The target is a lysozyme inhibitor LprI-like N-terminal domain-containing protein from Yersiniaceae.

Target sequence: MKKLMAVVLICAPFLSNADQSTNATIENLLAQDPSACQGITLDNNYPGLLDCITKLSRNSEKKLADRLIEIRRELTILGDAEYAAAFETAQKSWEIYKANSCAYITTGMDRQGSAYQFQFNFCNASENNRRLDTLKEEPSTS

Starting minibinder: MTHLEKMRYLDRRFKIAERIYREAKKNLGDPEARRRFAEADKEALQVLADPAEAYEEARREMQ

Predicted complex (target, then binder):
């Protein structure tokens, strides 16, 4: 899986047409979570795109929550309370990082507006997926 | 143009498109309203899906 999610803000300069860039973003979202984004069409579809990113963000949060349950179960089996506490400290620090990082990149936008909500949810989903990748082999048993 | 100015520009651009979309939606029996509706939707999609390109287009047009 290529690391193209951060590219939404970077790749576009060499596409000669805004329609092509928009379509590429929509195709990427559909590939990430087809069930979340099935309602997107090229006609009358900005509300569908807003709905898609909200669902995608929510689904990524569920995946992460489920992974944390699995990790916490493993840490309980290991029986090392200090190690388990260190994991929770690291996870809490990451949660603060995510919230602050996504607030940082959306600074200047109206927090009550839909464009803000789109960008913030897109950032959350991207960070959640990156965290899931980082956590895929936790806890370390070696 | 600073990061804040860029973000405020994109935010305003989206809100303008959103307003036009909502107003045109009230009168979709009118062919001109249908055109404005589709154009506003396309504009809103562009700002959401590719804010970097939406900003660069505006910069080039000011050139």
């Amino acid at each position: 899986m290529k690391k193209l999610m951060a590219v939404v803000l970077i790749c576009a300069p060499f596409l000669s047409n805004a329609d092509q860039s928009t379509n590429a973003t929509i195709e990427n979202l559909l590939a990430q979570d087809p069930s979340a984004c099935q309602g997107i069409t090229l006609d009358n579809n900005y509300p569908g795109l807003l709905d898609c990113i909200t669902k995608l963000s929510r689904n990524s949060e569920k995946k992460l929550a489920d992974r944390l349950i699995e990790i916490r179960r493993e840490l309980t089996i290991l029986g090392d309370a200090e190690y388990a506490a260190a994991f929770e400290t690291a996870q809490k620090s990451w949660e603060i990082y995510k919230a602050n990082s996504c607030a940082y990149i959306t600074t200047g936008m109206d927090r009550q507006g839909s464009a803000y909500q789109f960008q913030f949810n897109f950032c959350n989903a991207s960070e959640n997926n990156r965290r899931l990748d980082t956590l895929k082999e936790e806890p370390s048993t070696s | 143009m600073t990061h804040l100015e860029k973000m405020r520009y994109l935010d305003r651009r989206f809100k303008i498109a959103e307003r036009i979309y909502r107003e045109a939606k009230k009168n979709l029996g009118d062919p001109e309203a249908r055109r404005r509706f589709a154009e506003a939707d396309k504009e809103a999609l562009q700002v959401l899906a590719d804010p970097a390109e939406a900003y660069e287009e505006a910069r080039r047009e000011m050139q």

All structures and effects on binding here are computational predictions, not measurements.

Trial 1. The starting design is the incumbent, meaning the best design so far. What does A44T, in its second helix, do?

Prediction: The edit is predicted to be deleterious and is dropped. Alanine and threonine both touch Y46 in a target loop, and binder E18 gains hydrogen bonds to target Y46 and S114. These contacts do not explain the loss, though a branched, polar side chain may fit less comfortably against the ring.

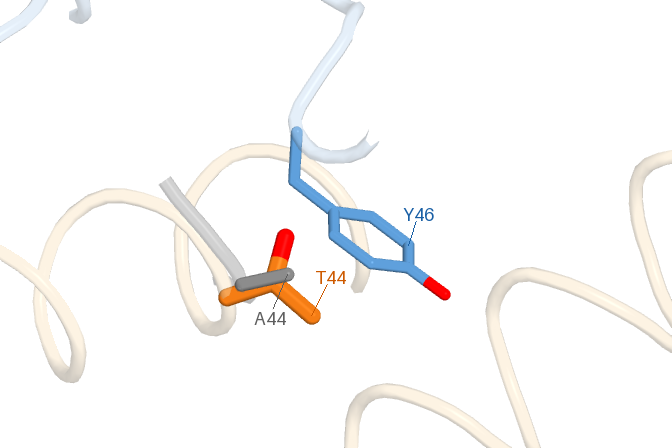
A44T beside target Y46, with the old side chain gray, the new one orange and target residues blue. Each close-up shows one of several predicted models, with close polar atoms joined by dashes; the text goes by what most predictions agree on, which may be fewer bonds.

Trial 2. How does the binder fare with D11F in its first helix and F37L in its second?

Prediction: Predicted binding is sharply reduced, and neither edit is kept. Binder D11 lies against target M109 and hydrogen-bonds to the backbone of D110, while binder F37 has no consistent target contact. The variant cannot be placed reliably. Phenylalanine cannot make that side-chain hydrogen bond, but F37L could also disturb the binder's fold.

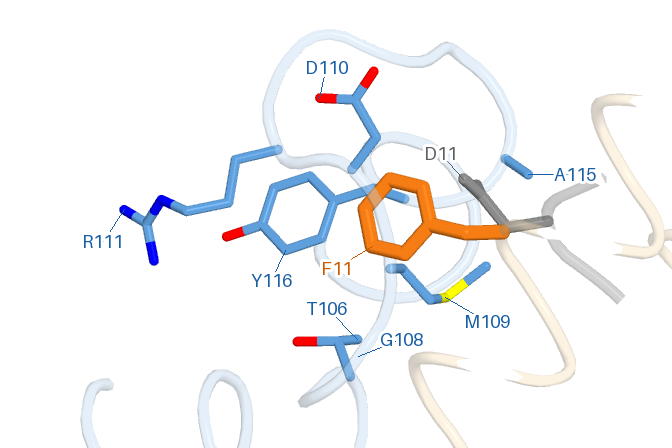
D11F overlaid on the incumbent's pose, near target G108, M109, D110 and A115.

Trial 3. What follows from F14M in the first helix?

Prediction: The edit is predicted to be beneficial, and the variant becomes the incumbent. Phenylalanine touches target Y46, S114 and A115; methionine keeps Y46 and S114. Binder E18 gains a hydrogen bond to target Y46, and binder H3 gains one to the target's T107 backbone. The flexible methionine may let its neighbors settle differently.

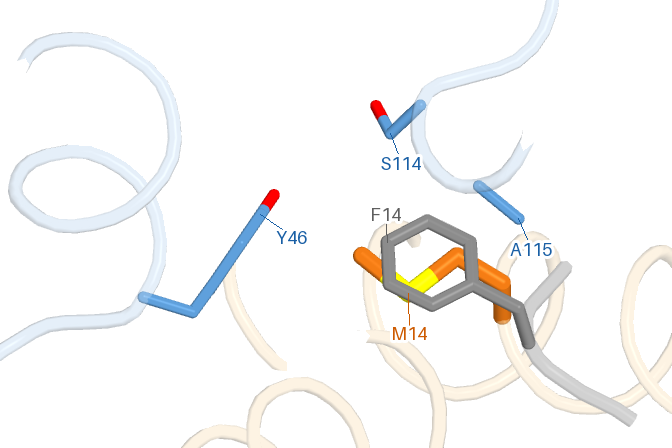
F14M with target Y46, S114 and A115.

Trial 4. What is the effect of D41N in the second helix?

Prediction: It is predicted to destabilize the complex severely and is discarded. Binder D41 rests against target N44 and N45 and hydrogen-bonds to the Y46 backbone. With asparagine, no dependable binding pose emerges. The two side chains are similar in size, so this loop probably favors the charged carboxylate, a stronger acceptor for backbone NH groups.

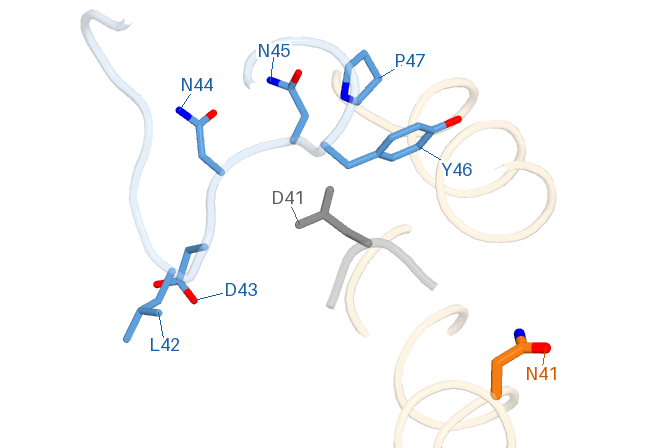
D41N overlaid on the incumbent's pose, beside the target loop from L42 to P47.

Trial 5. What happens with A44F and D50L, both in the second helix?

Prediction: The pair is predicted to be strongly deleterious, so the incumbent stays. Binder position 44 still touches target Y46, and binder position 50 makes no lasting contact as either residue. The binder shifts, and its L48 loses target L50. Crowding by the new ring would fit the threonine result, but D50L may contribute.

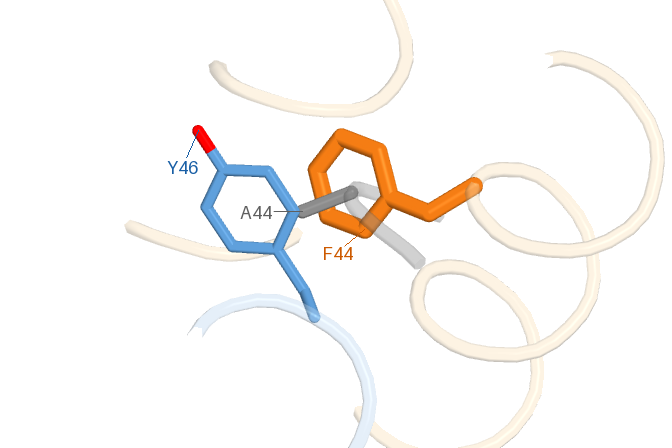
A44F beside target Y46.

Trial 6. How do Y21E in the first helix and L45I in the second affect the complex?

Prediction: Predicted binding is reduced, and both are dropped. Binder Y21 covers target Y46 and P47, whereas glutamate reaches only Y46. Binder L45 touches target I26 and L49, which isoleucine trades for Y46. Either loss of nonpolar contact could be responsible.

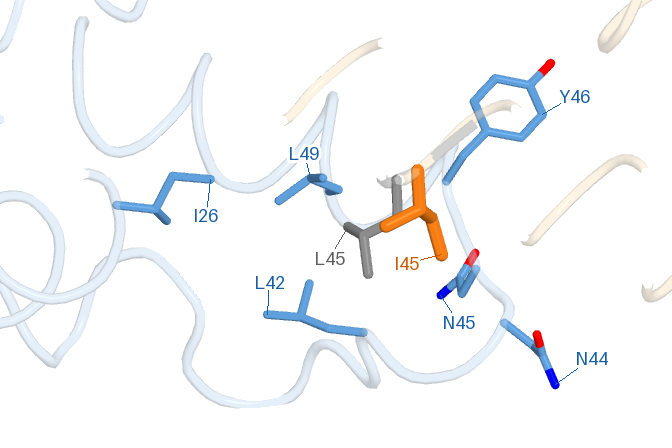
L45I among target I26, L42, N44, N45, Y46 and L49.

Trial 7. What does R8L do in the first helix?

Prediction: The edit is predicted to be neutral and is not adopted. Arginine only grazes target G108, and leucine sits against it more fully, while binder M7 loses its contact there. Glycine has no side chain to bury, which may be why added hydrophobicity brings little.

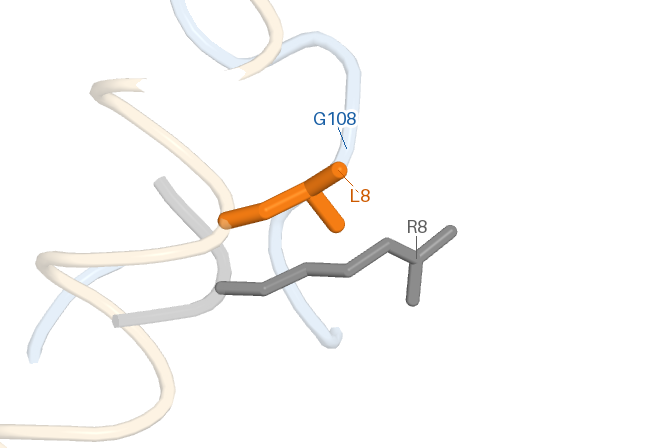
R8L beside target G108.

Trial 8. How does E18I, also in the first helix, fare?

Prediction: It is predicted to destabilize the complex, and the incumbent stands. Glutamate hydrogen-bonds to target Y46 and S114. Isoleucine still touches Y46 but cannot bond to either residue, and the pose moves. This spot seems to prefer a polar partner for its hydroxyl groups.

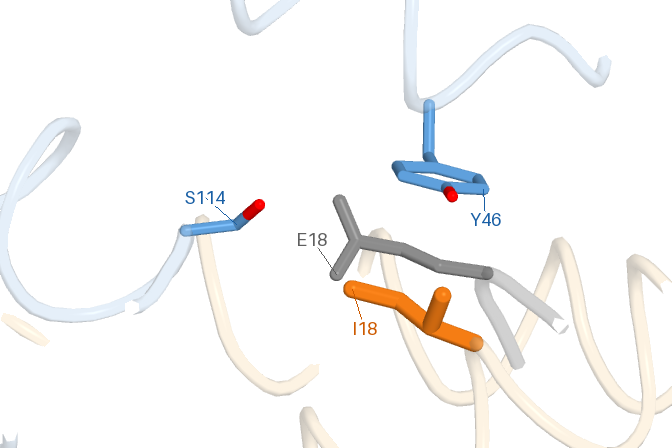
E18I with target Y46 and S114.

Trial 9. What comes of combining M14E in the first helix with P51F in the second?

Prediction: Predicted binding is improved, and both edits enter the incumbent. At binder position 14, glutamate gives up methionine's contact with target Y46, hydrogen-bonds to S114 and touches A115. At position 51, proline meets target M109 and Q119; phenylalanine adds A115 and F118, plus a hydrogen bond from its backbone to Q119. The binder repositions, bringing its H3 against target Y104 and I105. Fuller packing at 51 is a plausible cause, but this trial cannot separate the edits.

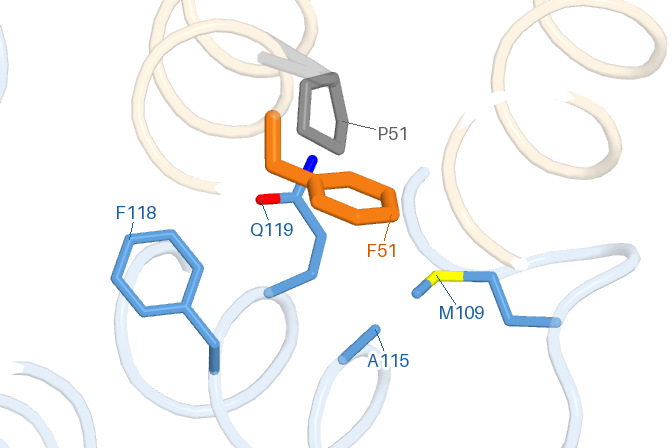
P51F with target M109, A115, F118 and Q119.

Trial 10. What does F51A do at that second-helix position?

Prediction: A large drop in binding is predicted, and F51 stays. Phenylalanine lies among target M109, A115, F118 and Q119, whereas the alanine variant has no reliable placement. A methyl group is probably too small to fill this largely nonpolar site.

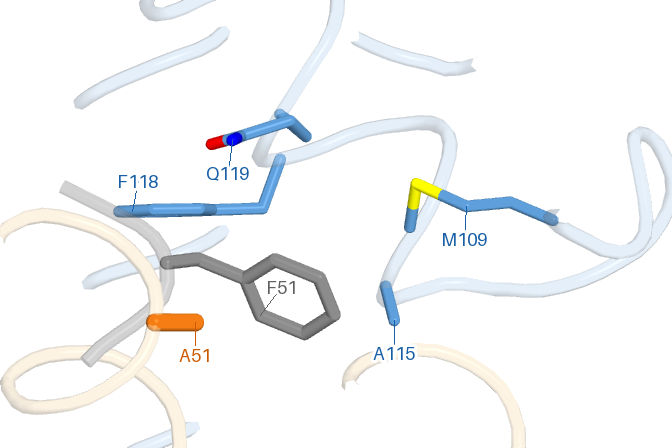
F51A overlaid on the incumbent's pose, with target M109, A115, F118 and Q119.

Trial 11. What is the result of E14F, which restores the starting residue in the first helix?

Prediction: The edit is predicted to stabilize the complex and is carried forward. Glutamate's hydrogen bond to target S114 disappears, but the ring contacts Y46, S114 and A115. Since methionine also reaches Y46 and outperforms phenylalanine in the P51 background, nonpolar coverage may matter more than aromaticity. Methionine remains untested alongside F51.

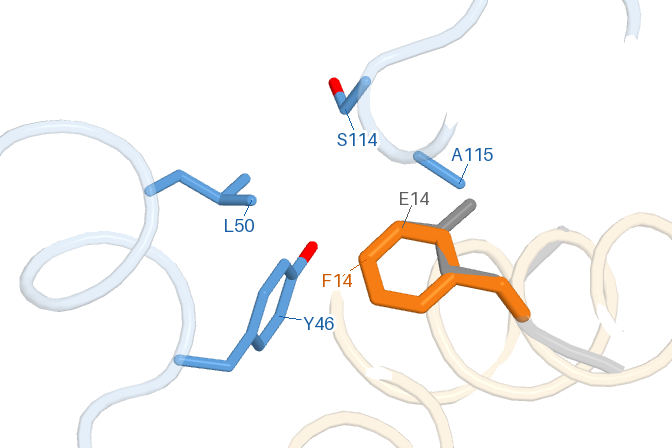
E14F with target Y46, L50, S114 and A115.

Trial 12. How does Y21F in the first helix compare?

Prediction: Predicted binding is essentially unchanged, so tyrosine is retained. Both rings rest against target Y46 and P47, suggesting that the hydroxyl contributes little.

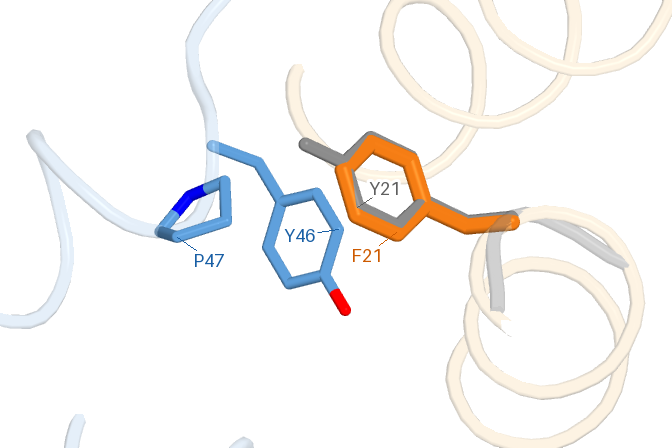
Y21F with target Y46 and P47.

Trial 13. What does D11E do in the first helix?

Prediction: It is predicted to be neutral, and aspartate stays. Glutamate preserves the contact with target M109 and the hydrogen bond to the D110 backbone, although binder K15 no longer lies against D110. The loop appears to accept either length of acidic side chain.

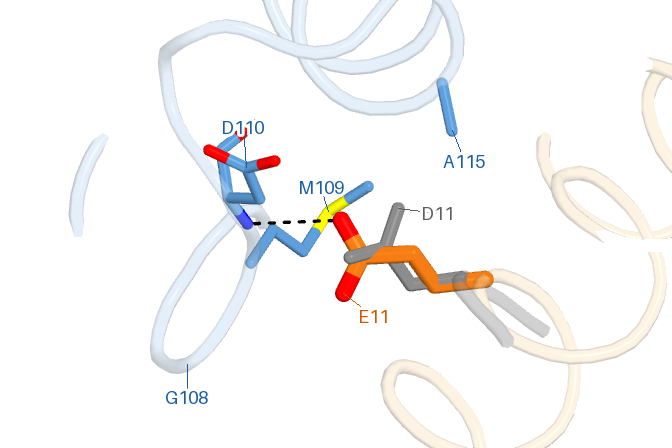
D11E with target G108, M109, D110 and A115.

Trial 14. What happens with D11Y in the first helix and K42H in the second?

Prediction: Together they are predicted to be deleterious, and neither is kept. Tyrosine retains target M109 and a hydrogen bond to the D110 backbone, and adds A115. Binder K42 has no persistent contact, and histidine only brushes target A18 and S21. Binder H3 loses its hydrogen bonds to the target's Y104 and I105 backbone, and binder L4 leaves target T107. The bulky tyrosine may displace that end of the helix, though its effect is not isolated.

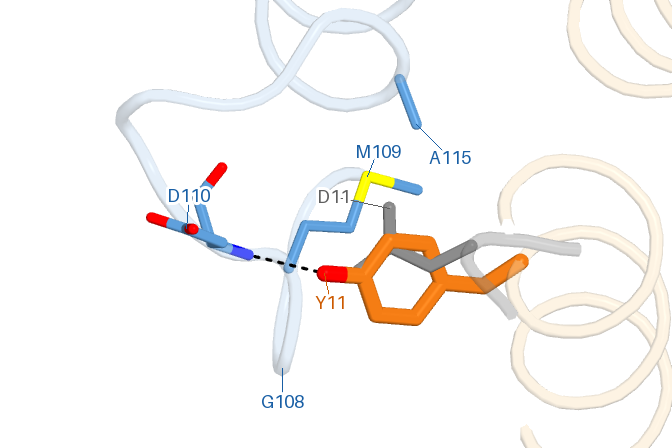
D11Y with target G108, M109, D110 and A115.

Trial 15. How does F51I in the second helix fare?

Prediction: Little change in binding is predicted, and F51 remains. Isoleucine keeps target A115, F118 and Q119 but loses M109 and the hydrogen bond to Q119. Set beside alanine and proline, this suggests that the site needs nonpolar bulk, aromatic or otherwise.

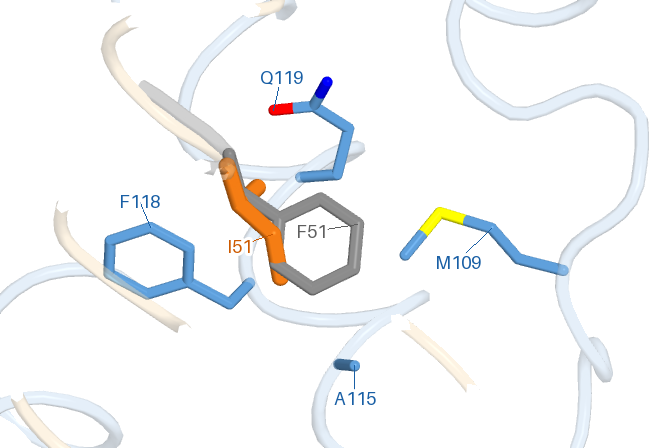
F51I with target M109, A115, F118 and Q119.

Trial 16. What follows from Y55F in the second helix?

Prediction: The edit is predicted to be neutral and is not taken up. Both rings contact target I105, F122, C123 and S126. Tyrosine's hydrogen bond to target E127 is lost, while binder R59 gains one to S126. Either the hydroxyl matters little or the new bond compensates.

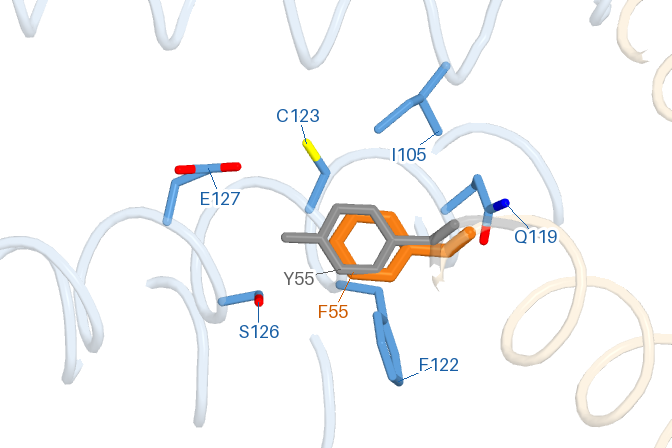
Y55F with target I105, Q119, F122, C123, S126 and E127.

Trial 17. What does A49I do in the second helix?

Prediction: Predicted binding is about the same, so the incumbent holds. Alanine touches target N23, and isoleucine adds T22. Binder E56 also gains a salt bridge with target R130. These polar, probably exposed residues may offer little reward for extra contact.

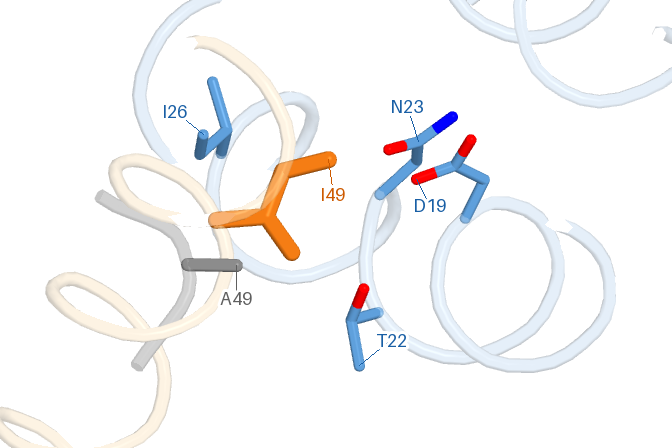
A49I with target D19, T22, N23 and I26.

The best design overall comes from trial 11: MTHLEKMRYLDRRFKIAERIYREAKKNLGDPEARRRFAEADKEALQVLADFAEAYEEARREMQ

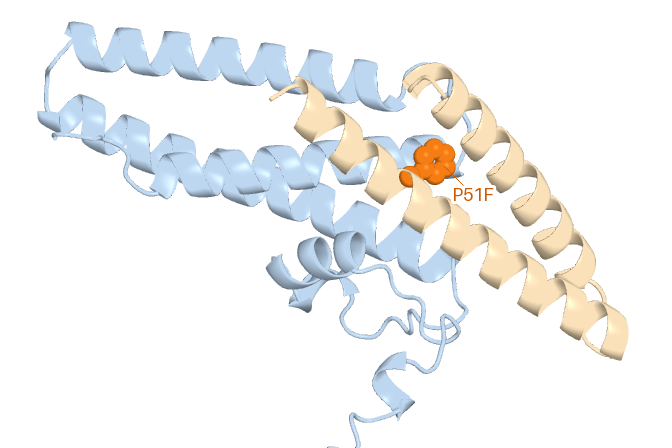
The final complex, with the target pale blue, the binder pale orange and the side chain that differs from the start shown as orange spheres.

Its predicted binding is greatly improved over the start, and its interface is modelled with confidence. Because position 14 returns to phenylalanine, P51F is the only net edit and accounts for the predicted gain.

The predictions favor a bulky nonpolar residue, phenylalanine or isoleucine, at binder position 51, against target A115, F118 and Q119. Around the target's Y46 loop, they favor aspartate at binder position 41, alanine at 44, phenylalanine or methionine at 14, and glutamate at 18 to reach target S114. Either acidic residue suits binder position 11, facing the target's D110 backbone. Tyrosine and phenylalanine serve about equally at binder position 21, over target Y46 and P47, and at 55, against target I105 and F122.

The predictions argue against shrinking binder position 51 to alanine, swapping D41 for its amide, putting threonine at 44 or making 18 hydrophobic. Aromatic residues at 11 or 44, and Y21E with L45I, also look unfavorable, though that evidence comes only from paired edits. Leucine at 8 and isoleucine at 49 add contact without predicted benefit.